Minibinder design against a glycoside hydrolase family 57 N-terminal domain

The target is a bacterial glycoside hydrolase family 57 N-terminal domain-containing protein, possibly one domain of a longer chain.

Target sequence: MGFIKIKLKKRKDIVKFNFLYSLHQHLGWPRSDKYNPEQIYIYTTDDLFDINKKVLFRIKNWVSFDII

Starting binder sequence: SEDEYEELFKELMKKIMDNEELDEEEEEFLEEFNKVFDEAYEETGNSTSASTQRKIYSRVFKSMFGKAEKLLEKLKG

Computed backbone of the complex, before any changes:
């Protein structure tokens, strides 16, 4: 178990990111930071990290964010 | 039913997002999606709560019905 951390450029994109990420079943569990909600921790298993990165690369076409 | 439409909408979105090349109808669908989503976010008070997210999704599903229906019929053949 681990996580991928991302930071959205725009706070309003949190909802759009959550929708787009949710389209991909069984990849992980995104959780926003309580105090900086544009920072999202995607909890997943080690074997799904590469798939998560591929999906995140696709989402970058629609939502601006950095993988930290 | 509404539940069936919402599931078909999600499958359509996933298929479009996963494609490397989009046709003109798919690109128009995504442009409208982005516009409608941003409008729904603004209309629901700019909140990121779970209840607000569901309201935004519902607005997007309803607003996109016409374009989604066209593409879903195309996929059925």
């Amino acid at each position: 178990m681990g996580f991928i951390k991302i930071k959205l450029k725009k706070r309003k994109d949190i909802v759009k990111f959550n929708f787009l990420y949710s389209l991909h079943q069984h990849l992980g569990w995104p959780r926003s930071d309580k105090y900086n909600p544009e920072q999202i921790y995607i909890y997943t298993t080690d074997d799904l990290f590469d798939i998560n990165k591929k999906v995140l690369f696709r989402i970058k076409n629609w939502v601006s964010f950095d993988i930290i | 039913s509404e539940d069936e439409y919402e599931e078909l909408f999600k499958e359509l979105m996933k298929k479009i997002m996963d494609n490397e090349e989009l046709d003109e109808e798919e690109e128009e669908f995504l442009e409208e999606f982005n516009k409608v989503f941003d409008e729904a976010y603004e209309e629901t008070g700019n909140s990121t709560s779970a209840s607000t997210q569901r309201k935004i999704y519902s607005r997007v599903f309803k607003s996109m019905f016409g374009k989604a229906e066209k593409l879903l019929e195309k996929l059925k053949g």

Every structure and every binding effect described here is inferred by computation; none has been observed in an experiment.

Step 1. The template, meaning the best design so far, is at this point the starting binder. What does the substitution methionine 13 to valine, on helix 1, do to it?

Prediction: binding is stronger, and valine 13 enters the template. Met13 rests against the target's Leu23, while Val13 touches both Leu23 and Trp62 of the target. Nearby, the binder's Lys10 gains contact with Phe19, Ile16 with Trp62 and Met17 with Arg58. Two polar links disappear: Asp18's hydrogen bond to His24 and Glu20's salt bridge with Arg58. A likely reason for the gain is the wider apolar contact, which seems to outweigh those losses.

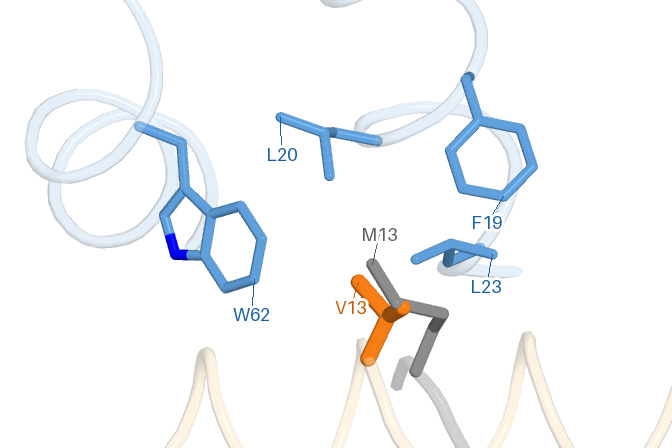
Methionine 13 to valine, with the old side chain in gray, the new one in orange and the target's Phe19, Leu20, Leu23 and Trp62 in blue. Each close-up shows one of several predicted models, with close polar atoms joined by dashes; a bond that most other predictions lack is treated as absent in the text.

Step 2. Four substitutions now arrive together: lysine 10 to arginine and methionine 17 to leucine on helix 1, and leucine 30 to valine and phenylalanine 33 to leucine on helix 2. How does the set compare with the template?

Prediction: the set is a better predicted binder, and all four are carried forward. Arg10 keeps Lys10's contacts with the target's Phe19 and Leu23 and adds a hydrogen bond to Ser22. Leu17 gives up Leu20 and His24 but touches Ile59 along with Arg58 and Trp62. Val30 stays against Trp62, as Leu30 did. Leu33 keeps only Trp62, where Phe33 also reached Lys16, Phe19 and Leu20. Elsewhere, the side chain of Tyr57 gains a hydrogen bond to the backbone of Phe19, while Asp38 loses its salt bridge with Lys16. The new hydrogen bond from Arg10 may help, but the set cannot show which substitution matters.

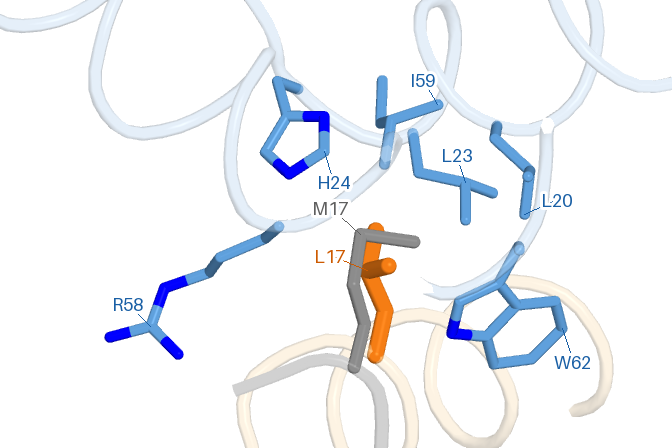
Methionine 17 to leucine, with the target's Leu20, Leu23, His24, Arg58, Ile59 and Trp62.

Step 3. Isoleucine 16 to leucine, on helix 1, exchanges one apolar side chain for another of the same size. Does so small a change register?

Prediction: it is beneficial, and leucine 16 joins the template. Both side chains meet the target's Trp62, and the only listed difference is that the binder's Leu33 loses its own firm contact with that tryptophan. These contacts do not explain the gain.

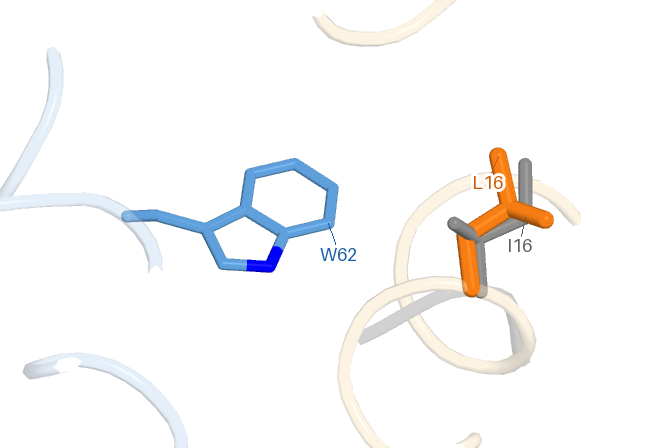
Isoleucine 16 to leucine, with the target's Trp62.

Step 4. Asparagine 19 to alanine falls in the loop after helix 1. What follows from trimming this side chain?

Prediction: the effect is neutral, and the template keeps asparagine 19. Asn19 has no steady contact with the target, and Ala19 only grazes Arg58. Around it, Asp18 gains a hydrogen bond to the target's His24 and Arg10 loses the one to Ser22. With so little contact at position 19 either way, a small effect is what one would expect.

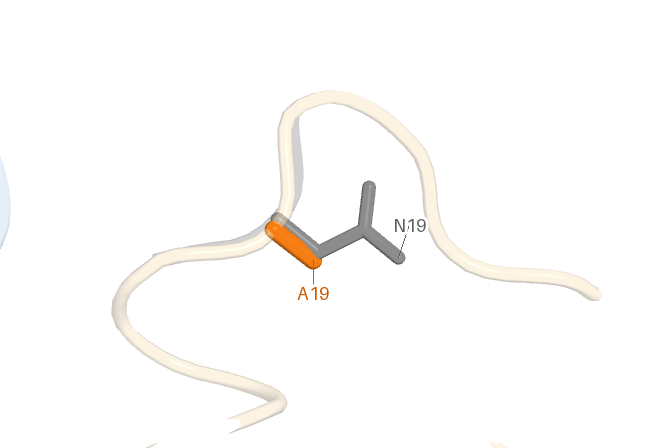
Asparagine 19 to alanine, where no target residue is close enough to be drawn.

Step 5. On helix 2, phenylalanine 37 to arginine replaces an aromatic ring with a long, positively charged side chain. How well does the interface take it?

Prediction: binding is far weaker, and phenylalanine 37 stays. In the template, Phe37 lies against the target's Val15, Lys16 and Phe19. The model with Arg37 does not settle into a dependable arrangement, so its contacts cannot be read. The probable cause is a charge taking the place of an apolar ring, close to a target lysine of the same sign.

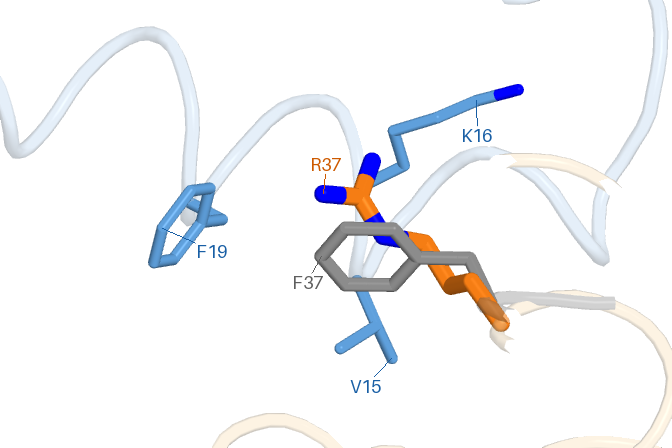
Phenylalanine 37 to arginine, the variant laid onto the earlier design's pose, with the target's Val15, Lys16 and Phe19.

Step 6. Three substitutions come as a group: arginine 10 to glutamate on helix 1, leucine 33 to glutamine on helix 2 and glutamine 53 to aspartate on helix 3. Where does this leave predicted binding?

Prediction: computed binding goes down by a large margin, and the template is unchanged. Glu10 still touches the target's Phe19 and Leu23 but lacks Arg10's hydrogen bond to Ser22. Asp53 still touches Val15 but lacks Gln53's hydrogen bond to Asn18. Position 33 makes only marginal contact before and after, and Lys14 loses His24. The two missing hydrogen bonds may contribute, though the group does not reveal how the harm is shared.

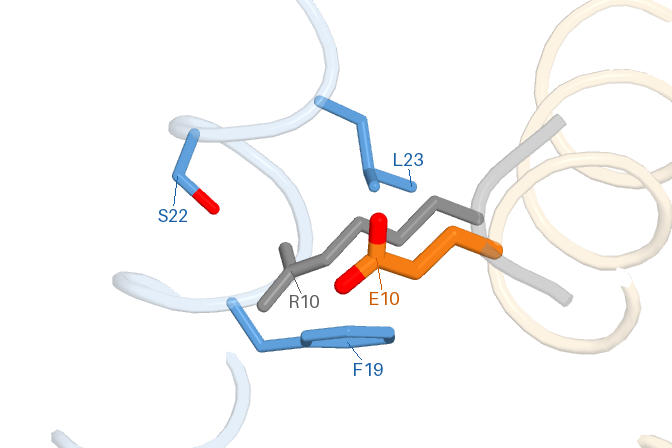
Arginine 10 to glutamate, with the target's Phe19, Ser22 and Leu23.

Step 7. Consider phenylalanine 9 to arginine on helix 1, glutamate 20 to lysine in the loop that follows it, and tyrosine 57 to phenylalanine on helix 3, all made at once. Is the result a better or poorer predicted binder?

Prediction: it is a much poorer one, and none of the three is kept. In the template, Phe9 meets the target's Phe19, Glu20 has no steady contact, and Tyr57 touches Val15 and Phe19 while its side chain hydrogen-bonds to the backbone of Phe19. The variant's placement is too uncertain for its contacts to be compared. Putting a charge where Phe9 met another aromatic ring is a plausible cause, but the three effects are not separated.

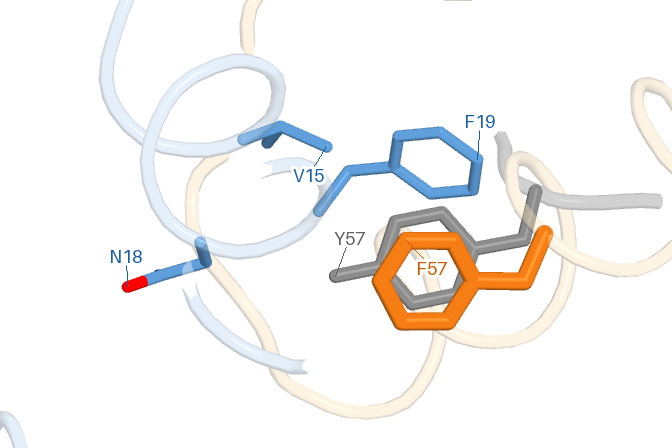
Tyrosine 57 to phenylalanine, with the target's Val15, Asn18 and Phe19.

Step 8. Four substitutions are combined: arginine 10 to glutamine, valine 13 to histidine and lysine 14 to glutamate on helix 1, with isoleucine 56 to lysine on helix 3. What becomes of the interface?

Prediction: the combination is strongly deleterious, and the template stands. Before the change, Arg10 touches the target's Phe19 and Leu23 and hydrogen-bonds to Ser22, Val13 touches Phe19, Leu23 and Trp62, Lys14 touches Leu23 and His24, and Ile56 touches Val15. Afterwards the model offers no trustworthy pose. Two apolar side chains have become polar or charged, which probably hurts, although no single substitution can be blamed.

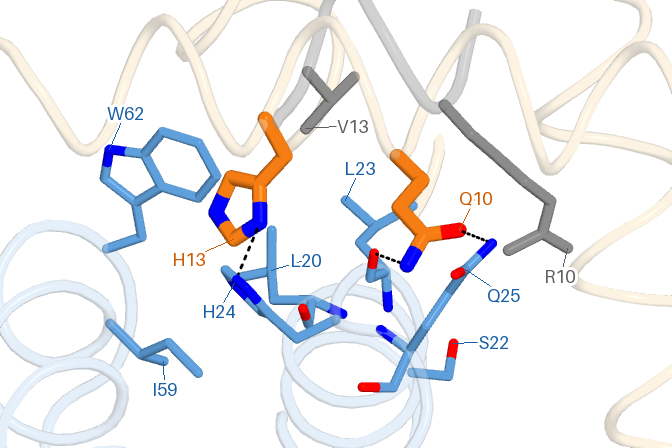
Valine 13 to histidine and arginine 10 to glutamine, with the target's Leu20, Ser22, Leu23, His24, Gln25, Ile59 and Trp62.

Step 9. Threonine 48 to isoleucine, in the loop before helix 3, is paired with threonine 52 to alanine and tyrosine 57 to valine on helix 3. How does this trio fare?

Prediction: binding is stronger, and all three enter the template. Thr48 touches only the target's Ile14, whereas Ile48 reaches Arg11, Ile14 and Pro37. Position 52 has no steady contact in either form. Val57 keeps Phe19 but gives up Tyr57's contact with Val15 and its hydrogen bond. Arg11 of the target also gains two hydrogen bonds, one from the side chain of Tyr41 and one from the backbone of Asn46, while Val13 loses Phe19. The larger apolar surface at position 48 is a reasonable explanation, but the trio does not isolate it.

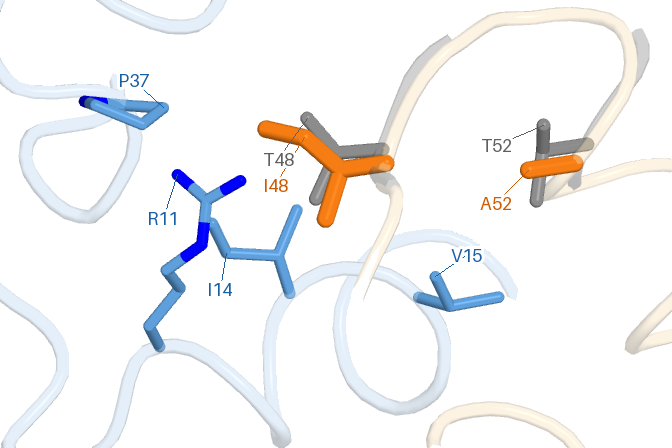
Threonine 48 to isoleucine and threonine 52 to alanine, with the target's Arg11, Ile14, Val15 and Pro37.

Step 10. Phenylalanine 65 to alanine, on helix 3, removes a whole aromatic ring. Does the interface notice?

Prediction: the effect is neutral, and phenylalanine 65 remains in the template. Neither side chain has a steady contact with the target, and no other contact changes. The position seems to lie outside the interface, which would account for the result.

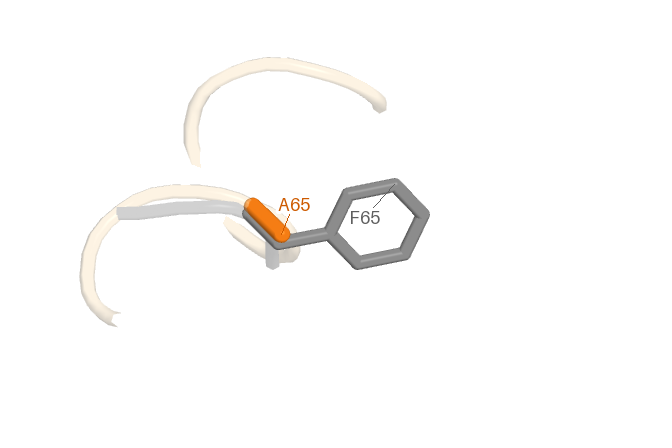
Phenylalanine 65 to alanine, where no target residue is close enough to be drawn.

Step 11. The next set is tyrosine 41 to phenylalanine on helix 2, isoleucine 48 to tyrosine in the loop, and isoleucine 56 to leucine and valine 57 to asparagine on helix 3. Does it improve on the template?

Prediction: it is a poorer predicted binder, and the template stays as it was. Phe41 touches the target's Arg11, Lys12 and Val15 but cannot make Tyr41's side-chain hydrogen bond to Arg11. Tyr48 trades Arg11 and Pro37 for Val15 and a hydrogen bond to Asn18. Leu56 still meets Val15, and Asn57 still meets Phe19. The backbone hydrogen bond from Asn46 to Arg11 is also lost, as are Arg10's contact with Phe19 and Phe37's with Val15. Weaker ties to Arg11 may be part of the cause, but the four contributions remain mixed.

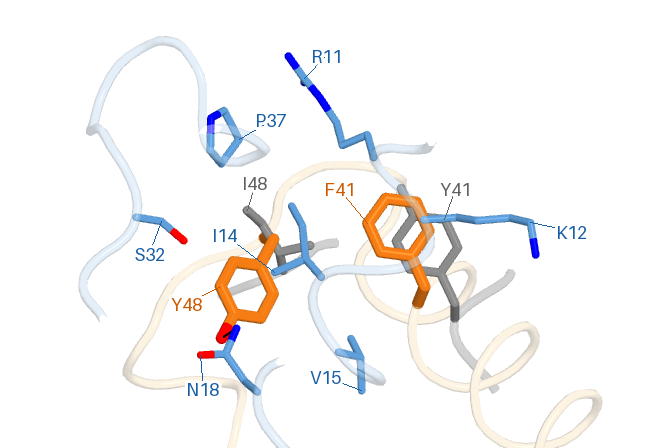
Isoleucine 48 to tyrosine and tyrosine 41 to phenylalanine, with the target's Arg11, Lys12, Ile14, Val15, Asn18, Ser32 and Pro37.

Step 12. Here leucine 16 to phenylalanine and leucine 17 to phenylalanine, on helix 1, join tyrosine 41 to glutamine on helix 2 and isoleucine 48 to valine in the loop. What is the combined effect?

Prediction: it is strongly negative, and no substitution is retained. Phe16 loses the steady contact that Leu16 had with the target's Trp62, and Val13 loses that tryptophan too. Phe17 keeps Arg58, Ile59 and Trp62 and adds His24. Gln41 swaps the hydrogen bond to Arg11 for one from its side chain to the backbone of Lys12, and Val48 no longer reaches Arg11. Crowding from two larger rings side by side could explain the lost contacts with Trp62, though the set does not prove it.

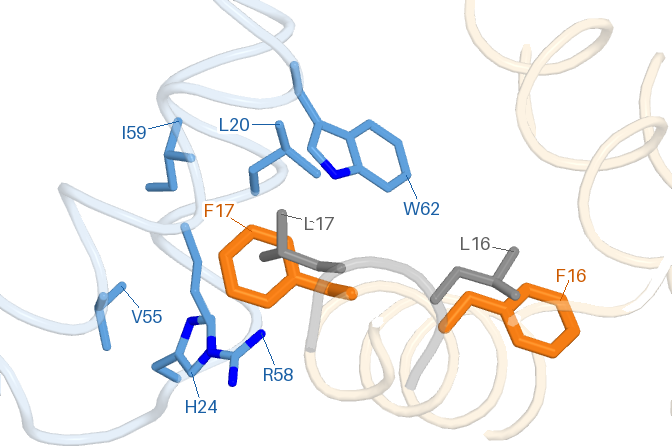
Leucine 17 to phenylalanine and leucine 16 to phenylalanine, with the target's Leu20, His24, Val55, Arg58, Ile59 and Trp62.

Step 13. Isoleucine 48 to histidine in the loop is made together with glutamine 53 to leucine and isoleucine 56 to phenylalanine on helix 3. Does predicted binding rise or fall?

Prediction: it falls far below the template, which is kept. His48 retains the target's Ile14 and Pro37 but loses Arg11. Leu53 still touches Val15 but cannot replace Gln53's hydrogen bond to Asn18. Phe56 touches Lys16 as well as Val15. Glu20 gains a salt bridge with Arg58, yet Arg10 loses Phe19 and Leu16 loses Trp62. The missing polar link at position 53 may matter, but the three substitutions are not resolved.

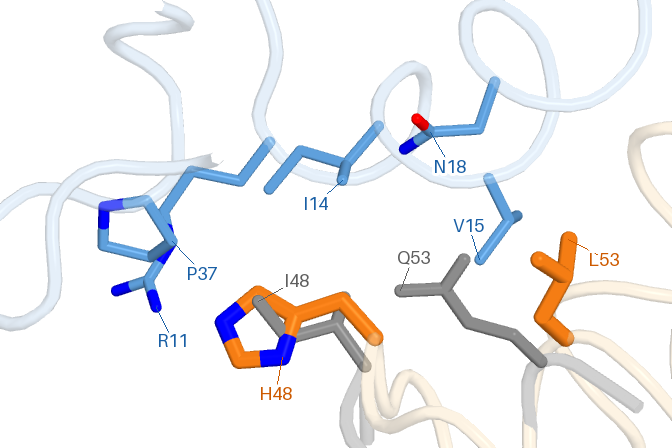
Isoleucine 48 to histidine and glutamine 53 to leucine, with the target's Arg11, Ile14, Val15, Asn18 and Pro37.

Step 14. Valine 57 to isoleucine, on helix 3, adds a little apolar bulk. Is it worth having?

Prediction: there is no real change, and valine 57 stays. Ile57 touches the target's Val15 in addition to Phe19, while the backbone hydrogen bond from Asn46 to Arg11 disappears. The gain and the loss may roughly cancel.

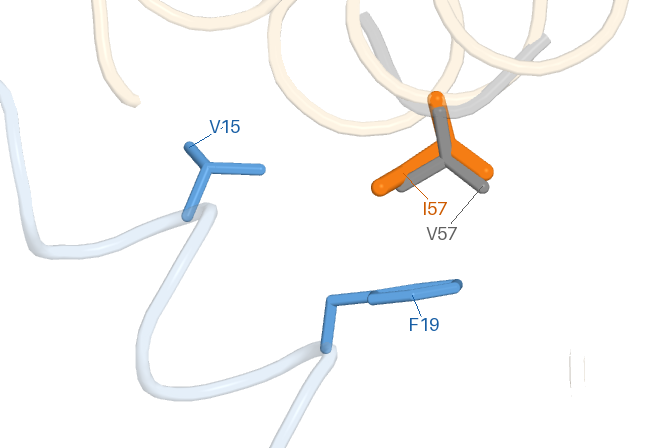
Valine 57 to isoleucine, with the target's Val15 and Phe19.

Step 15. Leucine 16 to isoleucine and leucine 17 to tyrosine on helix 1 are combined with tyrosine 41 to phenylalanine on helix 2 and isoleucine 56 to threonine on helix 3. Can the template absorb all four?

Prediction: binding is much weaker, and none is adopted. The binder shifts on the target. Ile16 still touches Trp62, and the backbones of residues 16 and 17 both hydrogen-bond to the target's Asn61. Tyr17 loses Trp62, though its side chain hydrogen-bonds to the backbone of Leu20. Thr56 has no steady contact where Ile56 met Val15, and Arg10 and Lys14 both lose Leu23. The new hydrogen bonds apparently do not repay the lost apolar contact, and the set leaves open which substitution does the damage.

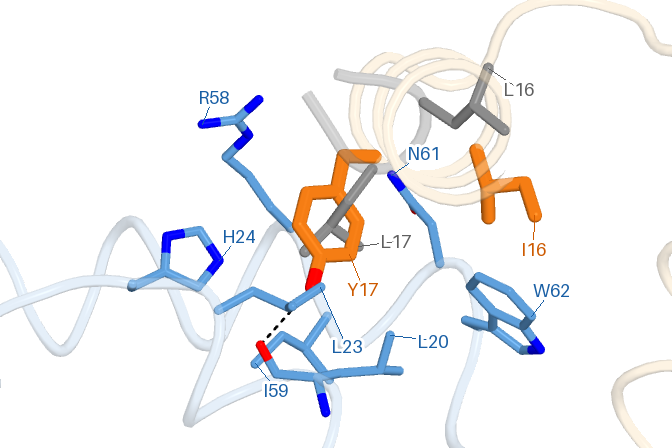
Leucine 17 to tyrosine and leucine 16 to isoleucine, with the target's Leu20, Leu23, His24, Arg58, Ile59, Asn61 and Trp62.

Step 16. Leucine 17 to tyrosine is now made alone. How much does it do by itself?

Prediction: it is highly deleterious on its own, and leucine 17 stays. Leu17 touches the target's Arg58, Ile59 and Trp62. Tyr17 touches His24 and Arg58 and hydrogen-bonds to His24, but loses Ile59 and Trp62. Lys14 also loses Leu23, and Tyr41 its hydrogen bond to Arg11. A larger, more polar side chain probably fits this apolar spot poorly.

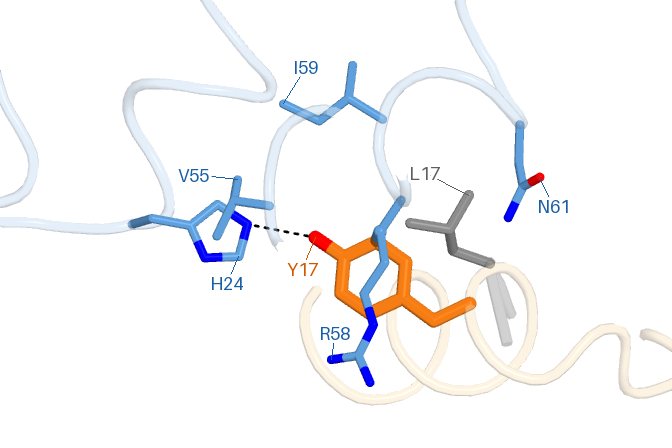
Leucine 17 to tyrosine, the old binder laid onto the new pose, with the target's His24, Val55, Arg58, Ile59 and Asn61.

Step 17. Phenylalanine 61 to tryptophan, on helix 3, puts a larger aromatic side chain in place of a smaller one. Does the extra size help?

Prediction: the effect is negative, and phenylalanine 61 is retained. Phe61 touches the target's Phe19, while Trp61 has no steady contact. Arg10 gains a hydrogen bond to the backbone of Ser22 and Val13 regains Phe19, but Asp18 loses Arg58. The bulkier ring may simply not fit where phenylalanine does.

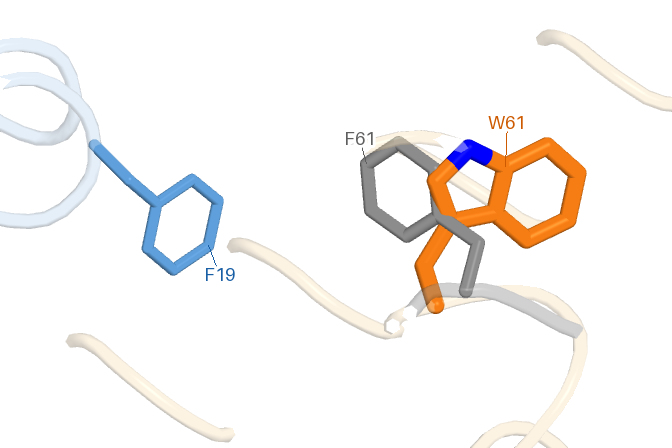
Phenylalanine 61 to tryptophan, with the target's Phe19.

The best design overall is the template as it stood after step 9, and it is a far better predicted binder than the starting design.

Final binder sequence: SEDEYEELFRELVKKLLDNEELDEEEEEFVEELNKVFDEAYEETGNSISASAQRKIVSRVFKSMFGKAEKLLEKLKG

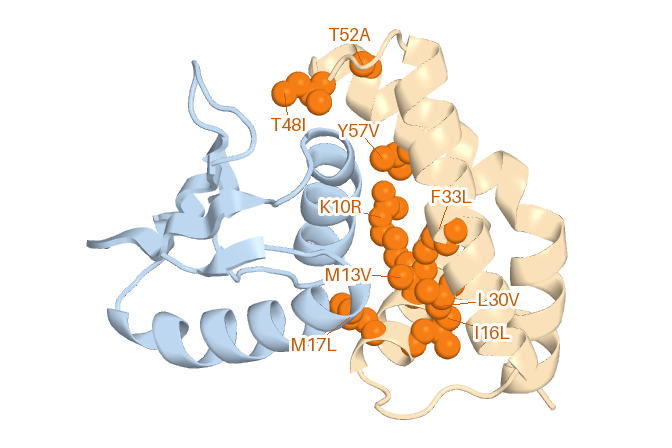
The whole final complex, with the target in pale blue, the binder in pale orange and the side chains that differ from the start as orange spheres.

What does this target want from a binder? The predictions favor an apolar core with polar contacts around it. On helix 1, Val13, Leu16 and Leu17 cover the target's Trp62, with Leu23 and Ile59 close by. Valine at 13 and leucine at 16 are each supported by a single substitution, and tyrosine at 17 is predicted to be costly even alone. Phenylalanine at 16 and 17 appears only in a failing set, so the case against it is weaker.

The target's Phe19 and Val15 call for apolar partners from Phe9, Phe37, Ile56, Val57 and Phe61. Arginine at 37 and tryptophan at 61 are each predicted to be harmful alone, whereas valine and isoleucine serve about equally at 57. Lysine, leucine, phenylalanine and threonine at 56 all occur in losing sets, which makes isoleucine the safer choice without proving it. Isoleucine at 48 arrived in a winning trio, while tyrosine, valine and histidine there came only in losing sets.

Around this core, the target's basic residues suit acidic or hydrogen-bonding partners: Asp18 with Arg58, Asp38 with Lys12, Asn34 with Lys16 and Tyr41 with Arg11. Gln53 pairs with Asn18. Arg10 and Lys14 lie along Leu23, and their replacements by glutamate, or by glutamine at 10, appear only in losing sets. Positions 19 and 65 tolerate alanine and look free for other purposes. Above all, the predictions advise against placing charge in the apolar core, adding bulk where a side chain already fits, or counting on a new hydrogen bond to repay lost apolar contact.